# Mutating a minibinder against a DUF4440 domain protein

The target is a DUF4440 domain-containing protein from Alphaproteobacteria.

Target sequence: MKQDLELIRGLEEELFKPSVRASPEALDRLLADGFVEFGRSGGVYEKAAVIRSLVGDSSEQRDVPAARDFVLRSLADDVVLLTYLSFRVANGREERHTLRSSIWRFIDGRWQMVFHQGTPAGPQT

Starting binder sequence: SEERRREIEEELRREMRDLVEDDRHELRPMDANTPEGRRQIARFLARRPYAQYLARTLGRELGMSEEEYIDLLAEVVEEYYRERQ

Folding the sequences together gives this model.
């Protein structure tokens, strides 16, 4: 299967879209059944909890999530690692910088996310 | 200087607000409308790895005791939920 940055970045960016984040069905297709997320605070969440939290938040988000510095690394023919910096734009200013990593795997004829981790780019001192 | 300390405290409060927002779905069983519930939330959040990192960095630079750190976090919890009512 094709492993290029634009394809995998596009799938990652689908998860930024309000319409996707509000849809349990869309999230179920993008996230693998064994999906695990390490949250920014250090919490660990499985697929069902992540879907509930995203769907529960859909009416409260006003800003579109943003990201830059995408890098794709092939780990195997059917496994890739995507890394990037995410942030929130509020009043023209970038806030909440987070180093992100996602592992995507080709399963049942489509790429599905099996792992996500966010690490706050917090105080440097 | 006093200005630098105020800037560090402002940064810590912003990080704490993000911490409350990040974990809000786990906080729902606790009652943010009471001082006891807000302190329960603050103690829960203070055990998070990122909250411990903030304590060791910004909290340490401000000379905060553990109890002062929890008190500040409970204050941020109160402000977070007040603004959403």
């Amino acid at each position: 299967m094709k492993q290029d940055l634009e394809l995998i970045r596009g799938l990652e960016e689908e998860l930024f879209k309000p319409s996707v984040r509000a849809s349990p069905e869309a999230l179920d297709r993008l996230l693998a059944d064994g999906f695990v997320e390490f949250g920014r605070s250090g919490g660990v969440y499985e697929k069902a909890a992540v879907i509930r939290s995203l769907v529960g938040d859909s009416s409260e988000q006003r800003d579109v999530p943003a990201a830059r510095d995408f890098v794709l690394r092939s780990l195997a023919d059917d496994v890739v690692l995507l890394t990037y910096l995410s942030f929130r734009v509020a009043n023209g200013r970038e806030e909440r910088h987070t180093l992100r990593s996602s592992i995507w795997r080709f399963i049942d004829g489509r790429w599905q996310m099996v792992f996500h981790q966010g690490t706050p780019a917090g105080p440097q001192t | 200087s006093e200005e630098r300390r105020r800037e560090i405290e402002e940064e810590l409060r912003r990080e704490m607000r993000d911490l409350v927002e990040d974990d809000r779905h786990e906080l729902r069983p606790m009652d943010a409308n009471t001082p006891e519930g807000r302190r329960q939330i603050a103690r829960f959040l203070a055990r998070r790895p990122y909250a411990q990192y903030l304590a060791r960095t910004l909290g340490r630079e401000l000379g905060m005791s553990e109890e002062e750190y929890i008190d500040l976090l409970a204050e941020v919890v109160e402000e977070y939920y007040r603004e959403r009512q």

All structures and binding effects described here are computed predictions, and none has been measured.

## Round 1: E26→L + R48→K

Under E26→L + R48→K, interaction with the target is predicted to be disfavoured, so the starting design remains the baseline. Binder E26, in helix 1, and R48, in a loop, both hydrogen-bond to target Y45, and neither replacement does. Binder D23 picks up a bond to that tyrosine, but neighbouring H25 loses its bonds to target S53 and D57.

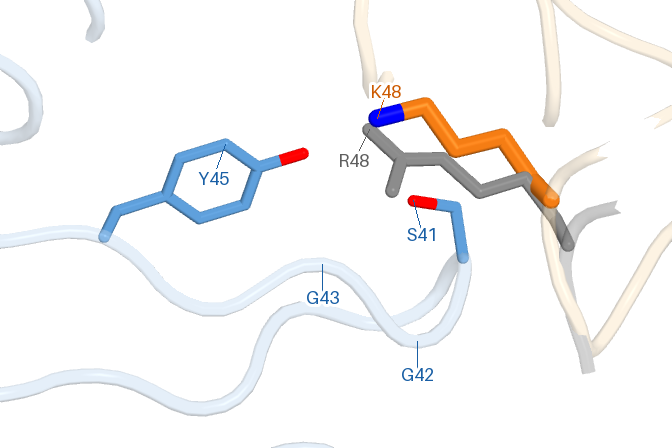
R48→K near target S41, G42, G43 and Y45, with the old side chain gray, the new one orange and target residues blue. The close-ups each come from a single predicted structure, whose polar contacts are dashed; the text goes by what most predictions agree on, which may be fewer bonds.

## Round 2: L19→F + P49→A

Should L19→F + P49→A be made, recognition is predicted to deteriorate sharply. In helix 1, the bulkier phenylalanine only grazes target S41, where leucine fitted closely. In helix 3, alanine trades proline's contact with target G42 for a backbone hydrogen bond to S41. Binder R48 and Y53 also lose hydrogen bonds to the target. Either mutation could be responsible, and both are dropped.

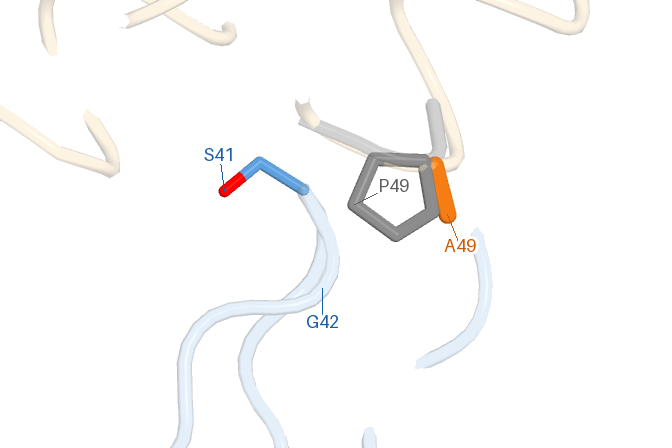
P49→A beside target S41 and G42.

## Round 3: R48→K

The R48→K variant is likely to bind about as well as the baseline, which stays unchanged. Lysine still rests against target S41 but lacks the hydrogen bond to Y45. That bond therefore seems dispensable, which points to E26→L, alone or in combination, as the problem in round 1.

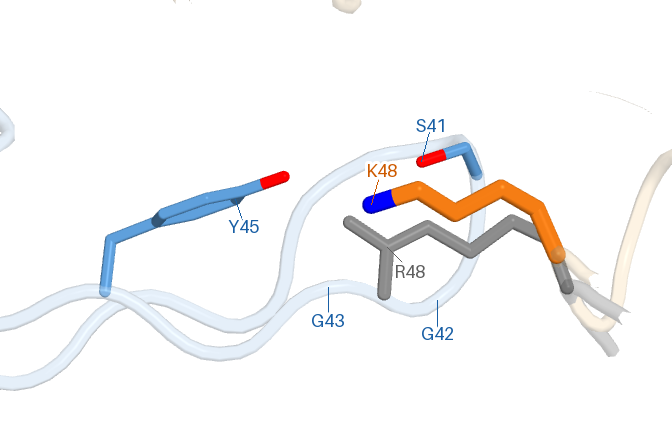
R48→K with target S41, G42, G43 and Y45.

## Round 4: E11→W + E26→D

In the presence of E11→W + E26→D, predicted binding appears enhanced, and this variant becomes the baseline. Binder E11, in helix 1, hardly reaches target P123, whereas tryptophan lies against it, a favourable pairing of aromatic and proline rings. The shorter D26 preserves both the contact and the hydrogen bond with target Y45. The tryptophan offers a plausible explanation, but neither mutation is tested alone.

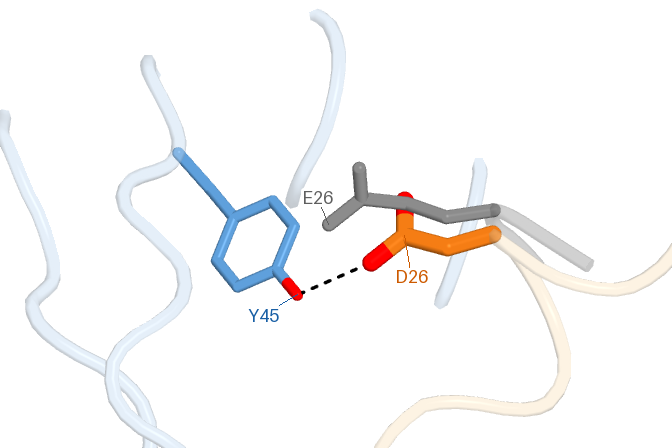
E26→D next to target Y45.

## Round 5: Y50→S

With Y50→S, the binder is expected to bind much less tightly, and the mutation is discarded. Binder Y50, in helix 3, touches target S41 and P120 while its backbone hydrogen-bonds to that of S41. Serine adds another bond to S41 but cannot reach P120, and binder Y53 loses its bond to target P123. A polar contact apparently cannot replace the ring's bulk.

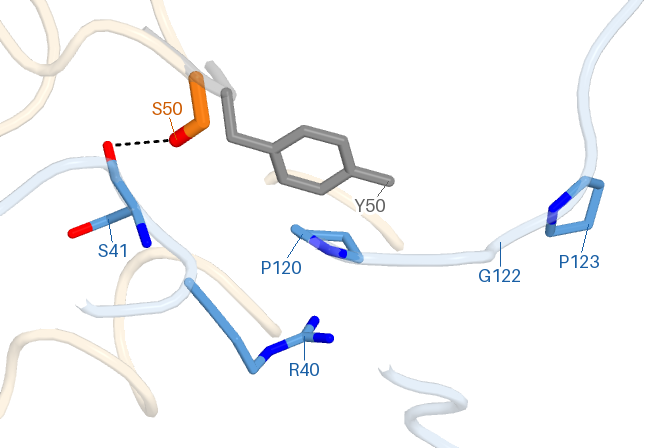
Y50→S among target R40, S41, P120, G122 and P123.

## Round 6: R14→D

Under R14→D, the modelled interaction is essentially unaffected, and the baseline stands. Binder R14, in helix 1, only brushes target E95, and aspartate makes no lasting contact. Tolerance of a charge reversal suggests that this position is peripheral.

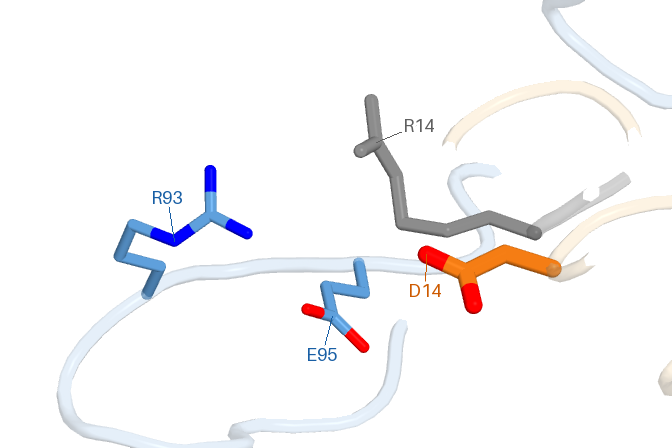
R14→D near target R93 and E95.

## Round 7: R14→F + L54→M

Should R14→F + L54→M be made, recognition is expected to deteriorate, so neither is kept. Binder F14 merely skims target R96 and P123. In helix 3, methionine gives up leucine's contact with P123, and binder Y53 and T57 also lose hold of that proline. This makes L54→M the likelier cause, although it is not isolated.

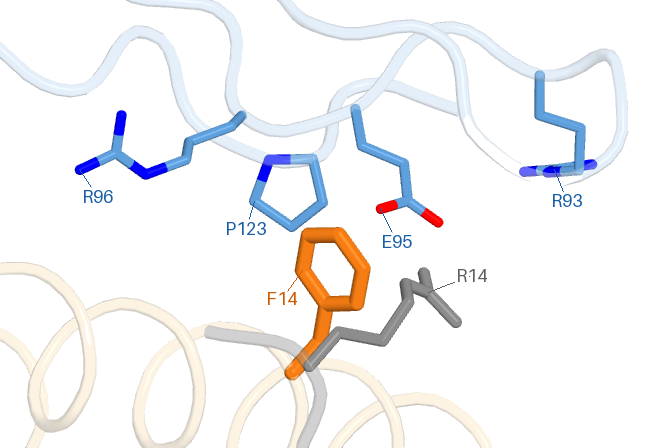
R14→F with target R93, E95, R96 and P123.

## Round 8: D22→S + R24→E

The D22→S + R24→E variant is likely to bind far less avidly than the baseline and is set aside. Both mutations remove salt bridges from helix 1: binder D22 pairs with target R40 and R96, and binder R24 with target D57. Binder H25 loses its hydrogen bonds too. The lost charge pairing probably explains the result, though each mutation's share is unknown.

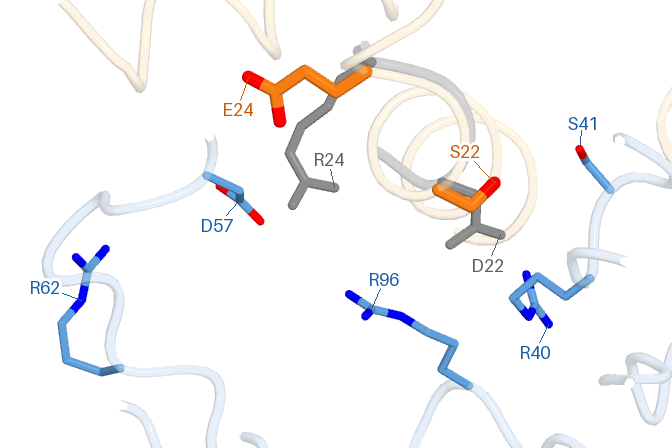
D22→S + R24→E with target R40, S41, D57, R62 and R96.

## Round 9: Y50→M

In the presence of Y50→M, computed binding appears diminished, and tyrosine stays. Methionine keeps the backbone bond and the contacts with target S41 and P120, perhaps explaining why it costs less than serine. However, binder Y53 disengages from target P123, suggesting that the Y50 ring helps position this neighbour.

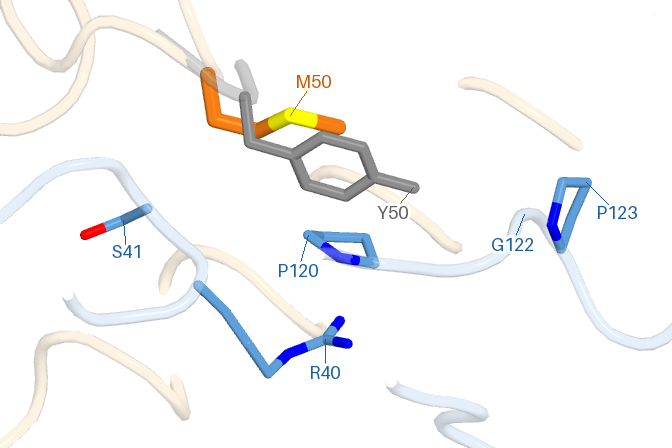
Y50→M among target R40, S41, P120, G122 and P123.

## Round 10: H25→F

With H25→F, the binder is expected to bind about as tightly, leaving the baseline in place. This helix 1 histidine hydrogen-bonds to target D57 and the backbone of S53. Phenylalanine forms neither bond and leans against target R52 and S53, so added surface contact may offset the loss.

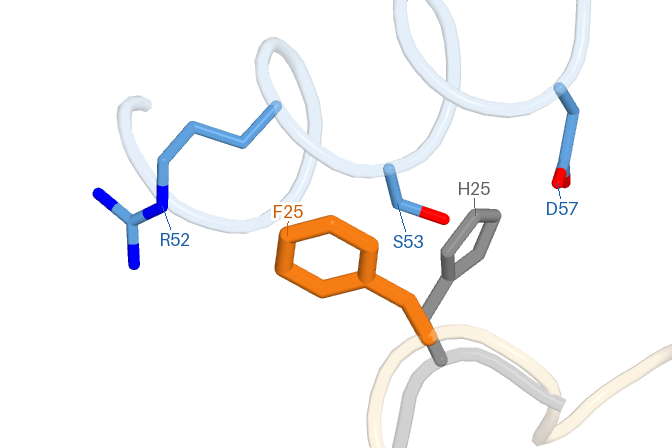
H25→F beside target R52, S53 and D57.

## Round 11: R14→E

Under R14→E, the predicted interaction is largely unaffected, and the mutation is not adopted. Like aspartate, glutamate loses the faint contact with target E95 and finds no stable partner. Charge at binder position 14 again seems unimportant.

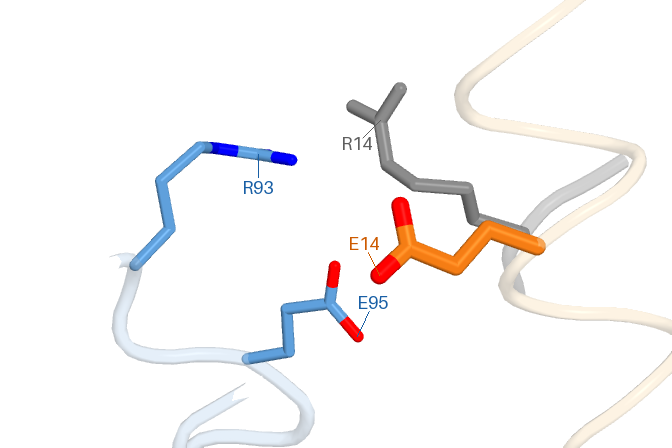
R14→E near target R93 and E95.

## Round 12: D22→Y

Should D22→Y be made, recognition is predicted to deteriorate markedly, so aspartate is retained. Tyrosine contacts target G39 and R40 and hydrogen-bonds to R100, but forfeits the salt bridges to R40 and R96. Binder D18 and E21 form new bridges to target R96, evidently without compensating. Together with round 8, this suggests that binder position 22 needs a negative charge.

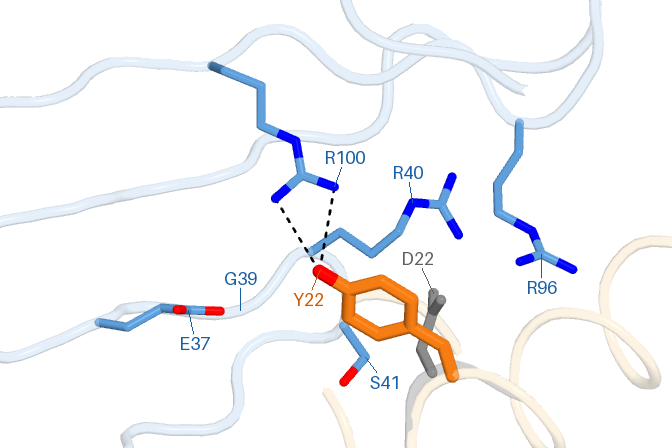
D22→Y with target E37, G39, R40, S41, R96 and R100.

## Round 13: Y53→R

The Y53→R variant is likely to bind about as well as the baseline and is not carried forward. Arginine lacks the ring's close contact with target P123, but hydrogen-bonds to the backbone of both P120 and P123. The exchange seems roughly even at this helix 3 position.

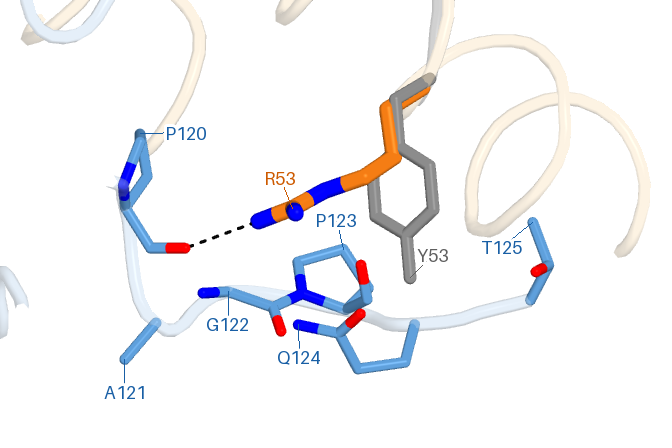
Y53→R along target P120, A121, G122, P123, Q124 and T125.

## Round 14: R48→F + L58→G

In the presence of R48→F + L58→G, modelled binding appears greatly diminished, and both are dropped. Binder F48 touches target S41 and G43 without bonding to Y45, a loss tolerated in round 3. Glycine removes leucine's contact with target P123 and may destabilise helix 3, while binder W11 also leaves P123. This implicates L58→G without clearing the phenylalanine.

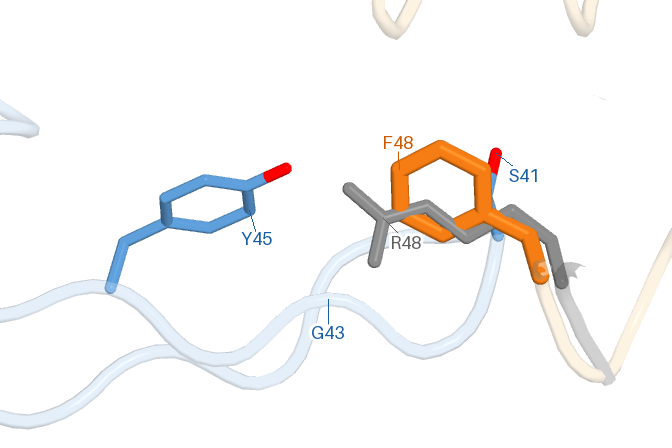
R48→F beside target S41, G43 and Y45.

## Round 15: Y50→T

With Y50→T, the binder is expected to bind less tightly, and the baseline holds. Threonine hydrogen-bonds to the backbone of target R40 and S41 but misses P120, and binder Y53 and L54 separate from target P123. All three replacements of Y50 disturb contact with P123, supporting a structural role for the ring.

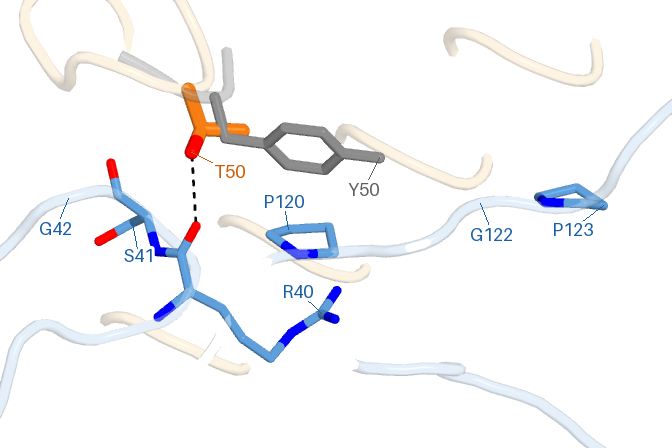
Y50→T among target R40, S41, G42, P120, G122 and P123.

## Round 16: E21→D

Under E21→D, interaction with the target is predicted to be favoured, and the variant becomes the baseline. In helix 1, glutamate forms a salt bridge with target R88. The shorter aspartate instead bridges target R62 and R96 and nestles against R96. Engaging these two arginines presumably outweighs leaving R88, which also loses its bridge to binder D18.

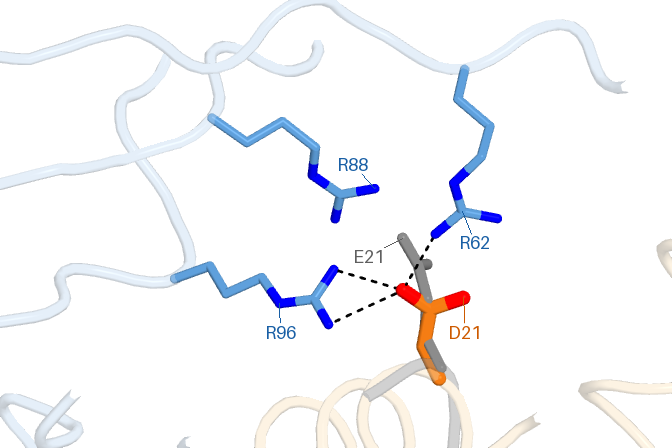
E21→D with target R62, R88 and R96.

## The final design

The best design carries E11→W + E21→D + E26→D. It is predicted to bind far better than the starting design, with a confidently modelled interface.

Final binder sequence: SEERRREIEEWLRREMRDLVDDDRHDLRPMDANTPEGRRQIARFLARRPYAQYLARTLGRELGMSEEEYIDLLAEVVEEYYRERQ

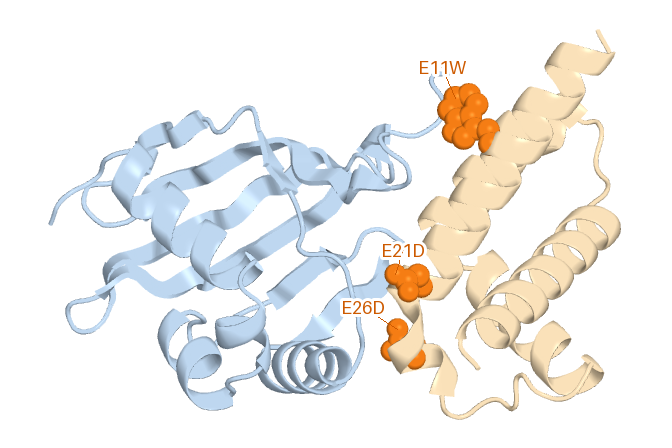
The final complex, with the target pale blue, the binder pale orange and side chains that differ from the start as orange spheres.

## What this target wants from a binder

The predictions favour aspartates at binder positions 21 and 22, facing target R40, R62 and R96. They also favour surrounding target P120 and P123 with large, nonpolar or aromatic side chains: binder Y50 most clearly, and probably W11, L54 and L58. Evidence from paired mutations supports keeping binder L19 and P49 against target S41 and G42, a positive charge at 24 for target D57, and a hydrogen-bonding acid at 26 for target Y45.

There is room for either charge at binder position 14, phenylalanine at 25, lysine at 48 and arginine at 53. The models argue against neutralising binder position 22, trading the Y50 ring for smaller or more flexible side chains, and thinning the contacts around target P123.